# A minibinder against a Sulfolobaceae DUF403 protein

The target, a DUF403 domain-containing protein or one domain of it: MIPRSTAYKIYWAGRYLERIENMCRISLLALHNGVSLDNLAKEYGLKDGSEIFQYIKNSFVMLREDLRNFVDEKTLIEVNSLGFQIDSDVNDLEGYFIRILNDVNKLSQSLEIFFVKSKEELRIRAQEENEPELFGNKL

The starting binder, 73 residues long: MSSEDEISLEALLLIFMMARNRDVDDVFDESPPEEVFDEIIKIVEKVMSNGDFSIKEKKAMLIESFRQFFKNQ

In silico complex, binder last:
């Protein structure tokens, strides 16, 4: 069973991960259409293009805090990889957003696998607890 | 009371999948109040009680229920 406070953190982890993905997708679309990041930022209520990067970084910090004490080591590796890409060099803006999108997908998949793995472990544990009750039928 | 304080792993997955939906605008600038999150949990549990649906189908039901909840707030 999972504490309600953990469920709250997982909800917001999902929201922050989606915010990172969406900002990267619309930024990449803007770049492909010749729209400056400054103009894109203003459309989304941000002051200028530098706030796009800050929005992504701030969302990631919150995402990491929400996942830190819940997920397994494999998932934490994907969290750290995403953080590395967010902090990486922006000399190639298209490449920058693509690298982040790739790691968002990897982290999302790792989280889904983690949830499935944990569900299977609980299912197995429940079956083991029921086995002693069936044990008497062999006598 | 104590059963309402704990969340199943299936519910957690559905919460994550709902949160990953692009159609969920940020209704809250910050964290929602605890009371609002309690209603989110009730919605998730209601969707889960429809036992023969796939995870994808439950996600779609959850998104629609979530939209109705925030429309009526």
């Amino acid at each position: 069973m999972i504490p309600r406070s953990t469920a709250y953190k997982i909800y917001w982890a999902g929201r922050y991960l989606e915010r990172i993905e969406n900002m990267c997708r619309i930024s990449l679309l803007a770049l492909h259409n010749g729209v400056s990041l400054d103009n894109l930022a203003k459309e989304y209520g941000l002051k200028d293009g530098s706030e796009i990067f800050q929005y992504i970084k701030n969302s990631f910090v919150m995402l990491r805090e929400d996942l830190r004490n819940f997920v397994d080591e494999k998932t934490l590796i994907e969290v750290n990889s995403l953080g590395f890409q967010i902090d990486s060099d922006v000399n190639d803006l298209e490449g920058y957003f693509i690298r982040i999108l790739n790691d968002v997908n990897k982290l999302s998949q790792s989280l889904e696998i983690f949830f499935v793995k944990s569900k299977e472990e609980l299912r197995i544990r429940a079956q083991e607890e029921n086995e002693p009750e069936l044990f008497g039928n062999k006598l | 009371m104590s059963s309402e304080d704990e969340i199943s792993l299936e519910a957690l997955l559905l919460i994550f999948m709902m949160a990953r939906n692009r159609d969920v605008d940020d209704v809250f600038d910050e964290s929602p109040p605890e009371e609002v999150f309690d209603e989110i949990i009730k919605i998730v549990e209601k969707v889960m009680s429809n036992g023969d649906f796939s995870i994808k189908e439950k996600k779609a039901m959850l998104i629609e229920s979530f939209r109705q909840f925030f429309k009526n707030q």

The target's site runs from its N-terminal residues M1 and I2 along a helical surface. It offers nonpolar patches at I10, Y11, L111 and F115, with charged residues nearby, including R15, E18, R19 and E21. The binder meets it with three helices and their adjoining loops.

All structures and binding effects described here are inferred by computation, not observed in experiments. Each step makes replacements in the template, the best design so far, and is compared with it.

## Helix 1 and the loops around helix 2

What happens with R20→D in helix 1 and R22→L in the following loop? The variant is predicted to bind worse, and the template stays. In the template, binder R20 forms salt bridges with target E18 and E21 and a hydrogen bond with S108, while binder R22 also pairs with E21. The variant has no reliable pose, but removing both positive charges and adding a negative one plausibly works against this acidic patch.

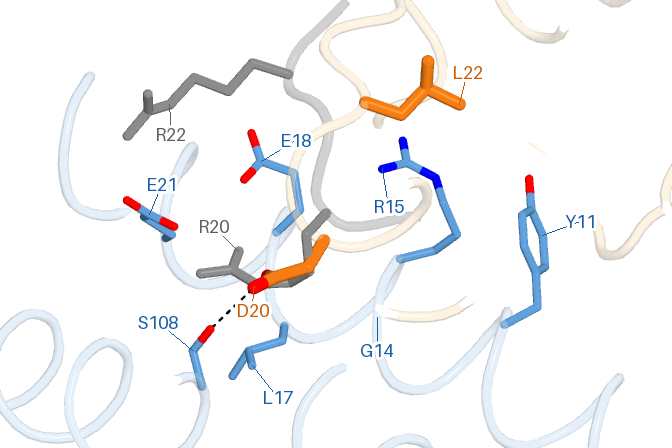
R20→D and R22→L near target E18, E21 and S108, with old side chains in gray, new ones in orange and target residues in blue. Only one of the repeated predictions is pictured each time, with dashes for its possible hydrogen bonds; a bond that most other predictions lack is treated as absent in the text.

How does A19→K in helix 1 fare alongside S31→L in a loop? The pair comes out behind in the prediction and is dropped. Binder A19 nestles against target Y11, G14 and R15, and its backbone hydrogen-bonds to R15. Binder S31 only grazes target W12. The variant cannot be placed with confidence, though lysine may be too long for the alanine's space.

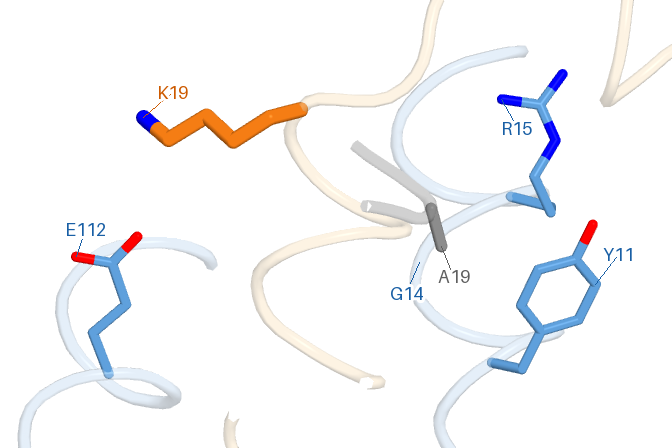
A19→K laid onto the earlier design's pose, near target Y11, G14 and R15.

What about A19→Q and S31→W at the same positions? Predicted affinity is again lower, with no dependable pose. Glutamine is uncharged, so crowding against target Y11 and G14 would explain both results better than charge alone. Position 31 also grows each time, however, and could share the blame.

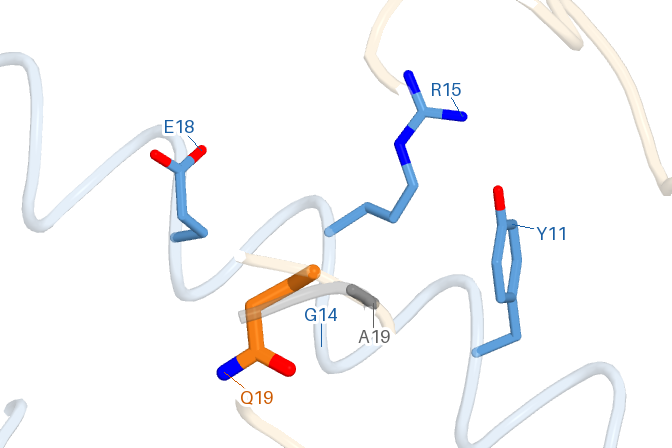
A19→Q near target Y11, G14, R15 and E18.

What follows from E6→L in the N-terminal loop, R20→E in helix 1 and F37→V in helix 3? This variant is far less likely to bind, by the model, and is discarded. In the template, binder E6 touches target M1, and binder F37 lies against target R4, A7, Y8 and Y11. No trustworthy pose emerges. Glutamate at 20 would face the target's glutamates, and valine would cover less than the ring at 37, so several causes are possible.

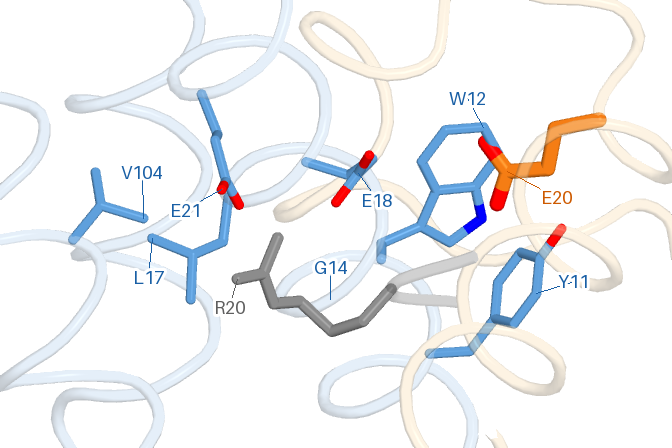
R20→E laid onto the earlier design's pose, near target L17, E18 and E21.

## The nonpolar face

How do F16→Y in helix 1 and F37→M in helix 3 compare? Together they are predicted to be harmless, but without a gain the template stays. Binder Y16 keeps the phenylalanine's contacts with target G14, L111 and F115 while losing I10. Binder M37 holds target Y8 and Y11 but loses R4 and A7. Both remain large and mostly nonpolar, which may preserve enough packing.

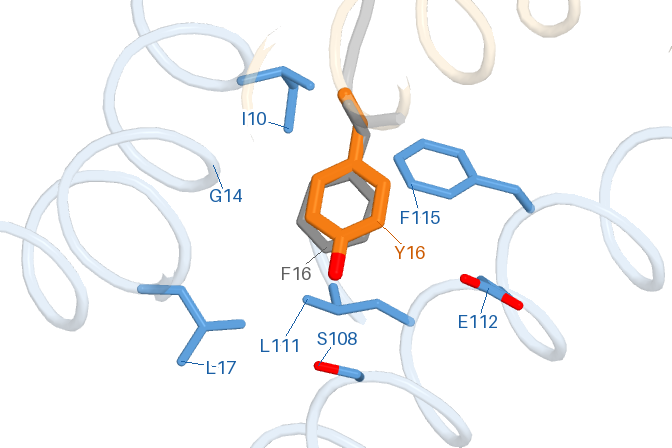
F16→Y among target I10, G14, L111 and F115.

What do L12→G and L13→M do in helix 1? Predicted affinity is about unchanged, and neither is kept. Binder L12 packs against target I2, A7, I10, F70 and F115, whereas glycine scarcely reaches that patch. Binder M13 meets target F115 as leucine did. Binder E6 and I7 gain packing on target I2, but the contacts do not fully explain why losing the leucine costs so little.

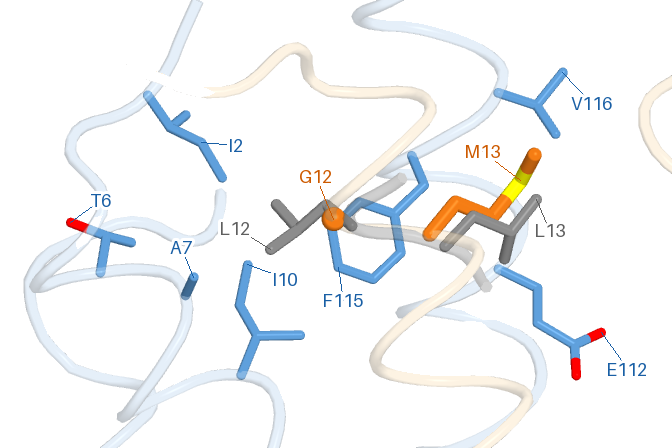
L12→G and L13→M near target I2, A7, I10 and F115.

## The N-terminal loop and helix 1

What is the effect of E6→G in the loop and L9→S in helix 1? The pair is predicted to bind better and becomes the template. Binder G6 only brushes the target's N-terminus. Binder S9 keeps contact with target K119, giving up the leucine's contacts with I2, S118 and L122.

Elsewhere, binder I7 gains packing on target I2, binder L13 on target E112, and binder S31 on target W12. Binder D5 loses its backbone hydrogen bond to target R4, and binder D26 its salt bridge to target R15. Smaller side chains may let this end settle differently, though neither replacement is tested alone.

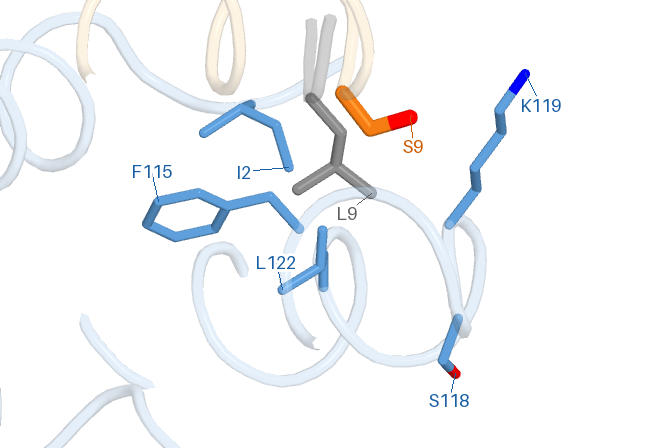
L9→S near target I2, S118, K119 and L122.

How does the model treat I7→L in the loop, R20→I in helix 1 and E34→F in helix 3? The combination is predicted to be harmful and is set aside. Binder L7 keeps the backbone hydrogen bond to target I2 but loses packing on I2 and A7. Binder I20 touches only target G14, losing L17 and the salt bridges to E18 and E21. Those lost charge pairs may outweigh the new contact between binder F34 and target Y8.

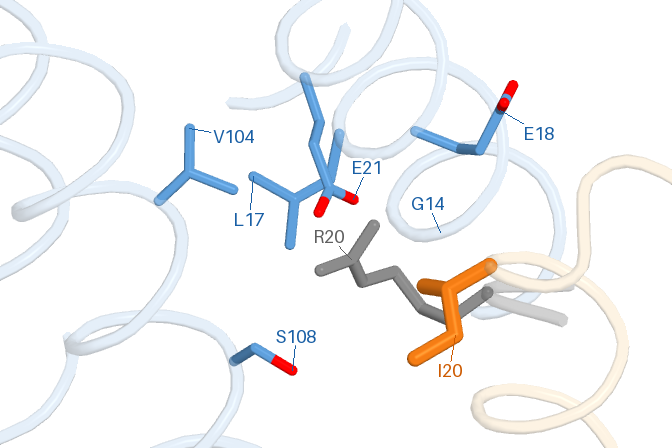
R20→I near target G14, L17, E18 and E21.

What comes of D5→E in the loop with F16→L in helix 1? The variant comes out behind in the prediction, so the template holds. Position 5 has little contact with either side chain. Binder L16 still meets target I10, L111 and F115, but no longer G14, L17 or E112. Since tyrosine was tolerated earlier, a broad aromatic ring probably fills this space better than leucine.

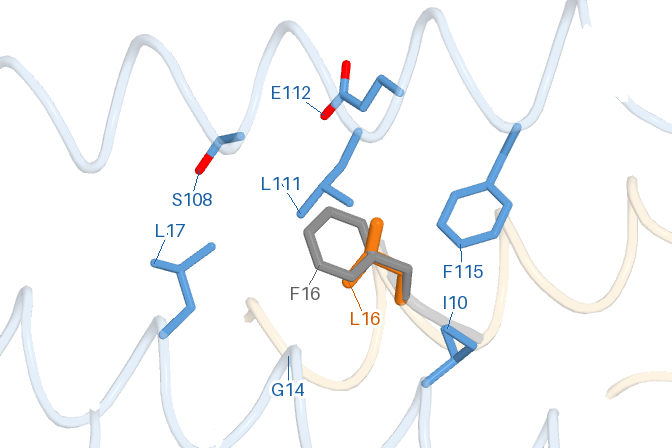
F16→L among target I10, G14, L17, L111 and F115.

Where do G6→F in the loop, L12→A in helix 1 and D29→I in helix 2 lead? Predicted affinity is lower, and none is kept. Binder F6 gains packing on target M1, I2 and P3, while binder A12 hardly reaches the leucine's patch. Binder I29 keeps a backbone hydrogen bond to target R19 but loses the salt bridge to R15. Glycine at 12 was tolerated in the earlier template, so shrinking that residue is not a sufficient explanation.

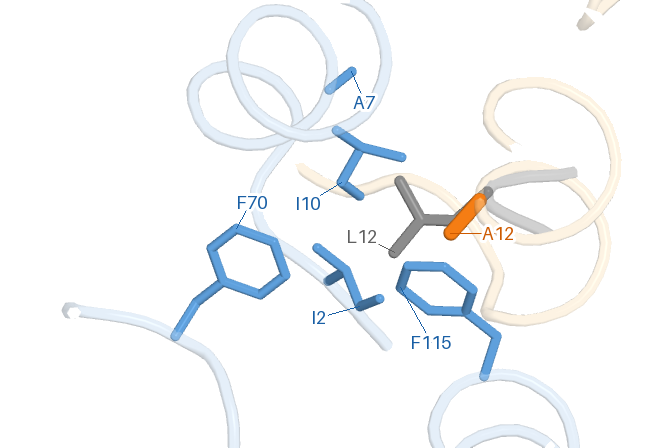
L12→A near target I2, A7, I10, F70 and F115.

## Across the three helices

How does R20→K in helix 1 do with F37→L in helix 3? The pair is predicted to bind worse and is dropped. Binder K20 turns toward target S108 and E112, pairing with E112 in place of E18 and E21. Binder L37 retains target Y8 and Y11 but loses A7, much as the tolerated methionine did. This suggests that arginine's reach and broad charged tip matter, beyond its charge alone.

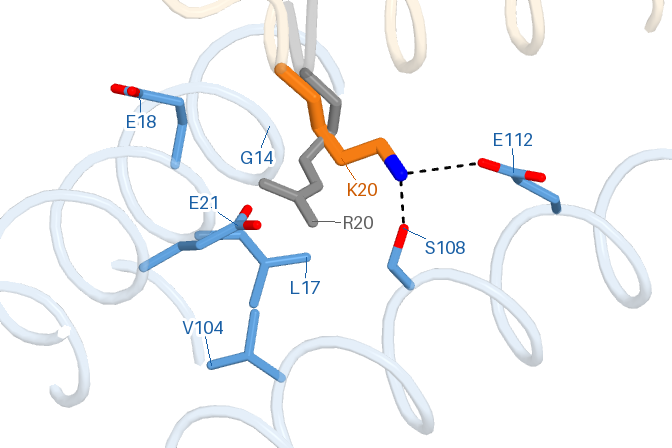
R20→K near target E18, E21, S108 and E112.

What happens with L13→Q and A19→E in helix 1, plus R22→Q in the next loop? The variant falls far behind in the prediction and is discarded. In the template, binder L13 rests on target E112 and F115, and binder R22 hydrogen-bonds to target N22. The variant has no credible pose. Glutamate at 19 might seem a partner for target R15, but it may simply not fit, and glutamine at 13 also makes a nonpolar contact polar.

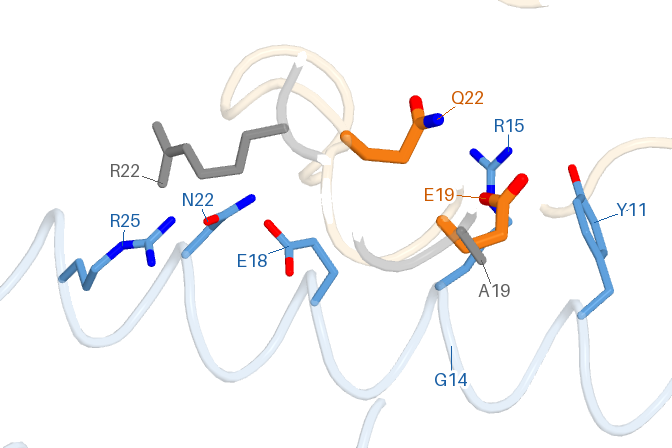
A19→E and R22→Q near target Y11, G14, R15 and N22.

What do S9→L and L12→M change in helix 1? The design is less likely to bind, by the model, and the template stays. Binder L9 touches target S118 instead of K119. Binder M12 retains target I2, A7 and I10 but loses F70 and F115. The result is consistent with serine suiting position 9, although methionine's fit could also be responsible.

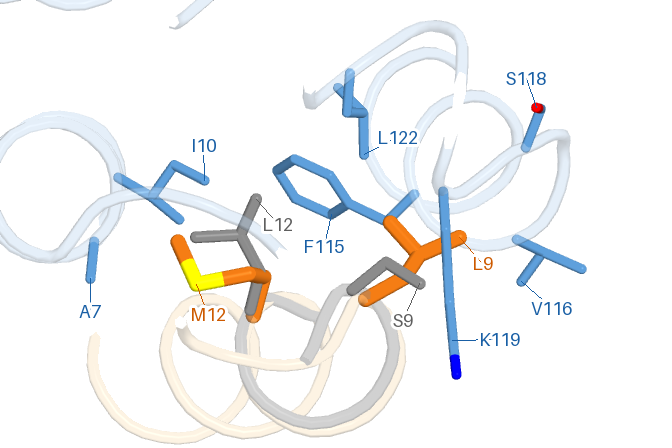
L12→M and S9→L near target I10, F115, S118 and K119.

How about E4→S in the N-terminal loop and D29→E in helix 2? They are predicted to be harmless but are not adopted. Position 4 has no lasting target contact either way. Binder E29 keeps the backbone hydrogen bond to target R19 and loses the salt bridge to R15, so that bridge appears dispensable here.

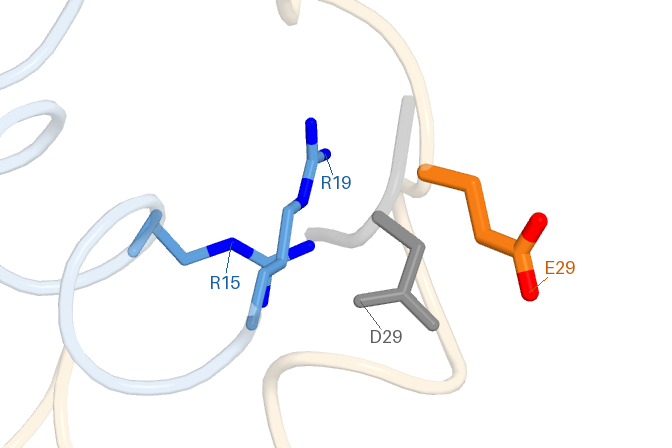
D29→E near target R15 and R19.

What results from L13→F and A19→R in helix 1? Predicted affinity is far lower, and the template is retained. The model finds no convincing pose. Arginine would put a long, positive side chain where alanine sits close to target G14 and R15, in keeping with the crowding inferred earlier. The larger ring at 13 may contribute too.

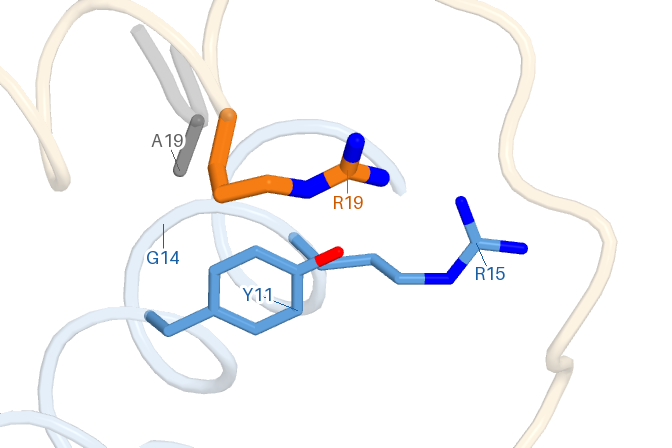
A19→R near target Y11, G14 and R15.

What is the outcome of I7→V in the loop, F28→L in helix 2 and E39→M in helix 3? The variant is predicted to bind far better and becomes the template. Binder V7 keeps the backbone hydrogen bond to target I2, without the isoleucine's packing. Binder L28 lies against target R15, whereas phenylalanine lay against Y11. Position 39 makes no stable target contact before or after.

Binder I40 now reaches target Y11, binder P33 replaces S31 and P32 on target W12, and binder D29 gains a salt bridge to target R19. These shifts suggest a better seating of helices 2 and 3, but no single replacement can be credited.

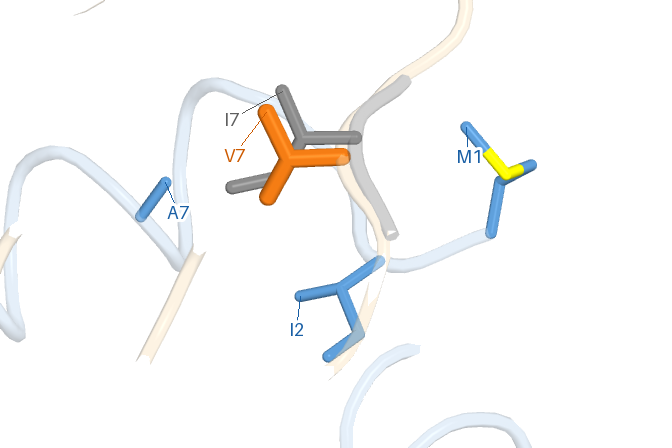
I7→V near target M1, I2 and A7.

## What this target wants

The best design overall carries E6→G, I7→V, L9→S, F28→L and E39→M, and is predicted to bind far better than the starting binder.

Its sequence: MSSEDGVSSEALLLIFMMARNRDVDDVLDESPPEEVFDMIIKIVEKVMSNGDFSIKEKKAMLIESFRQFFKNQ

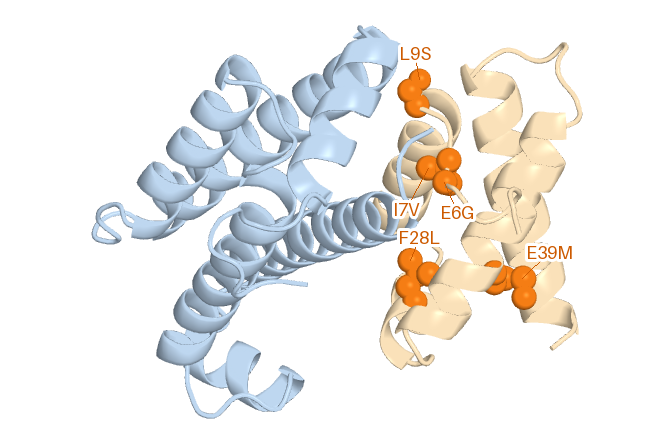
The whole final complex, with the target in pale blue, the binder in pale orange and side chains that differ from the start as orange spheres.

The predictions favor a helix 1 with small alanine at 19 against target Y11 and G14, arginine at 20 for target E18 and E21, and an aromatic ring at 16 beside target L111 and F115. Binder L12, L13 and I15 complete this nonpolar face, although position 12 can tolerate shrinking. Near the binder's N-terminus, they favor the compact set G6, V7 and S9, with the backbone at 7 bonded to target I2.

On helices 2 and 3, the favored arrangement puts binder L28 against target R15, and large nonpolar residues at 37 and 40 against target Y11. Acidic binder residues D25, D29 and D38 meet the target's arginines.

The predictions argue most consistently against enlarging A19 or replacing R20, even with lysine, and more tentatively against leucine at 16. Because every step changes several residues, these preferences remain inferences from combinations.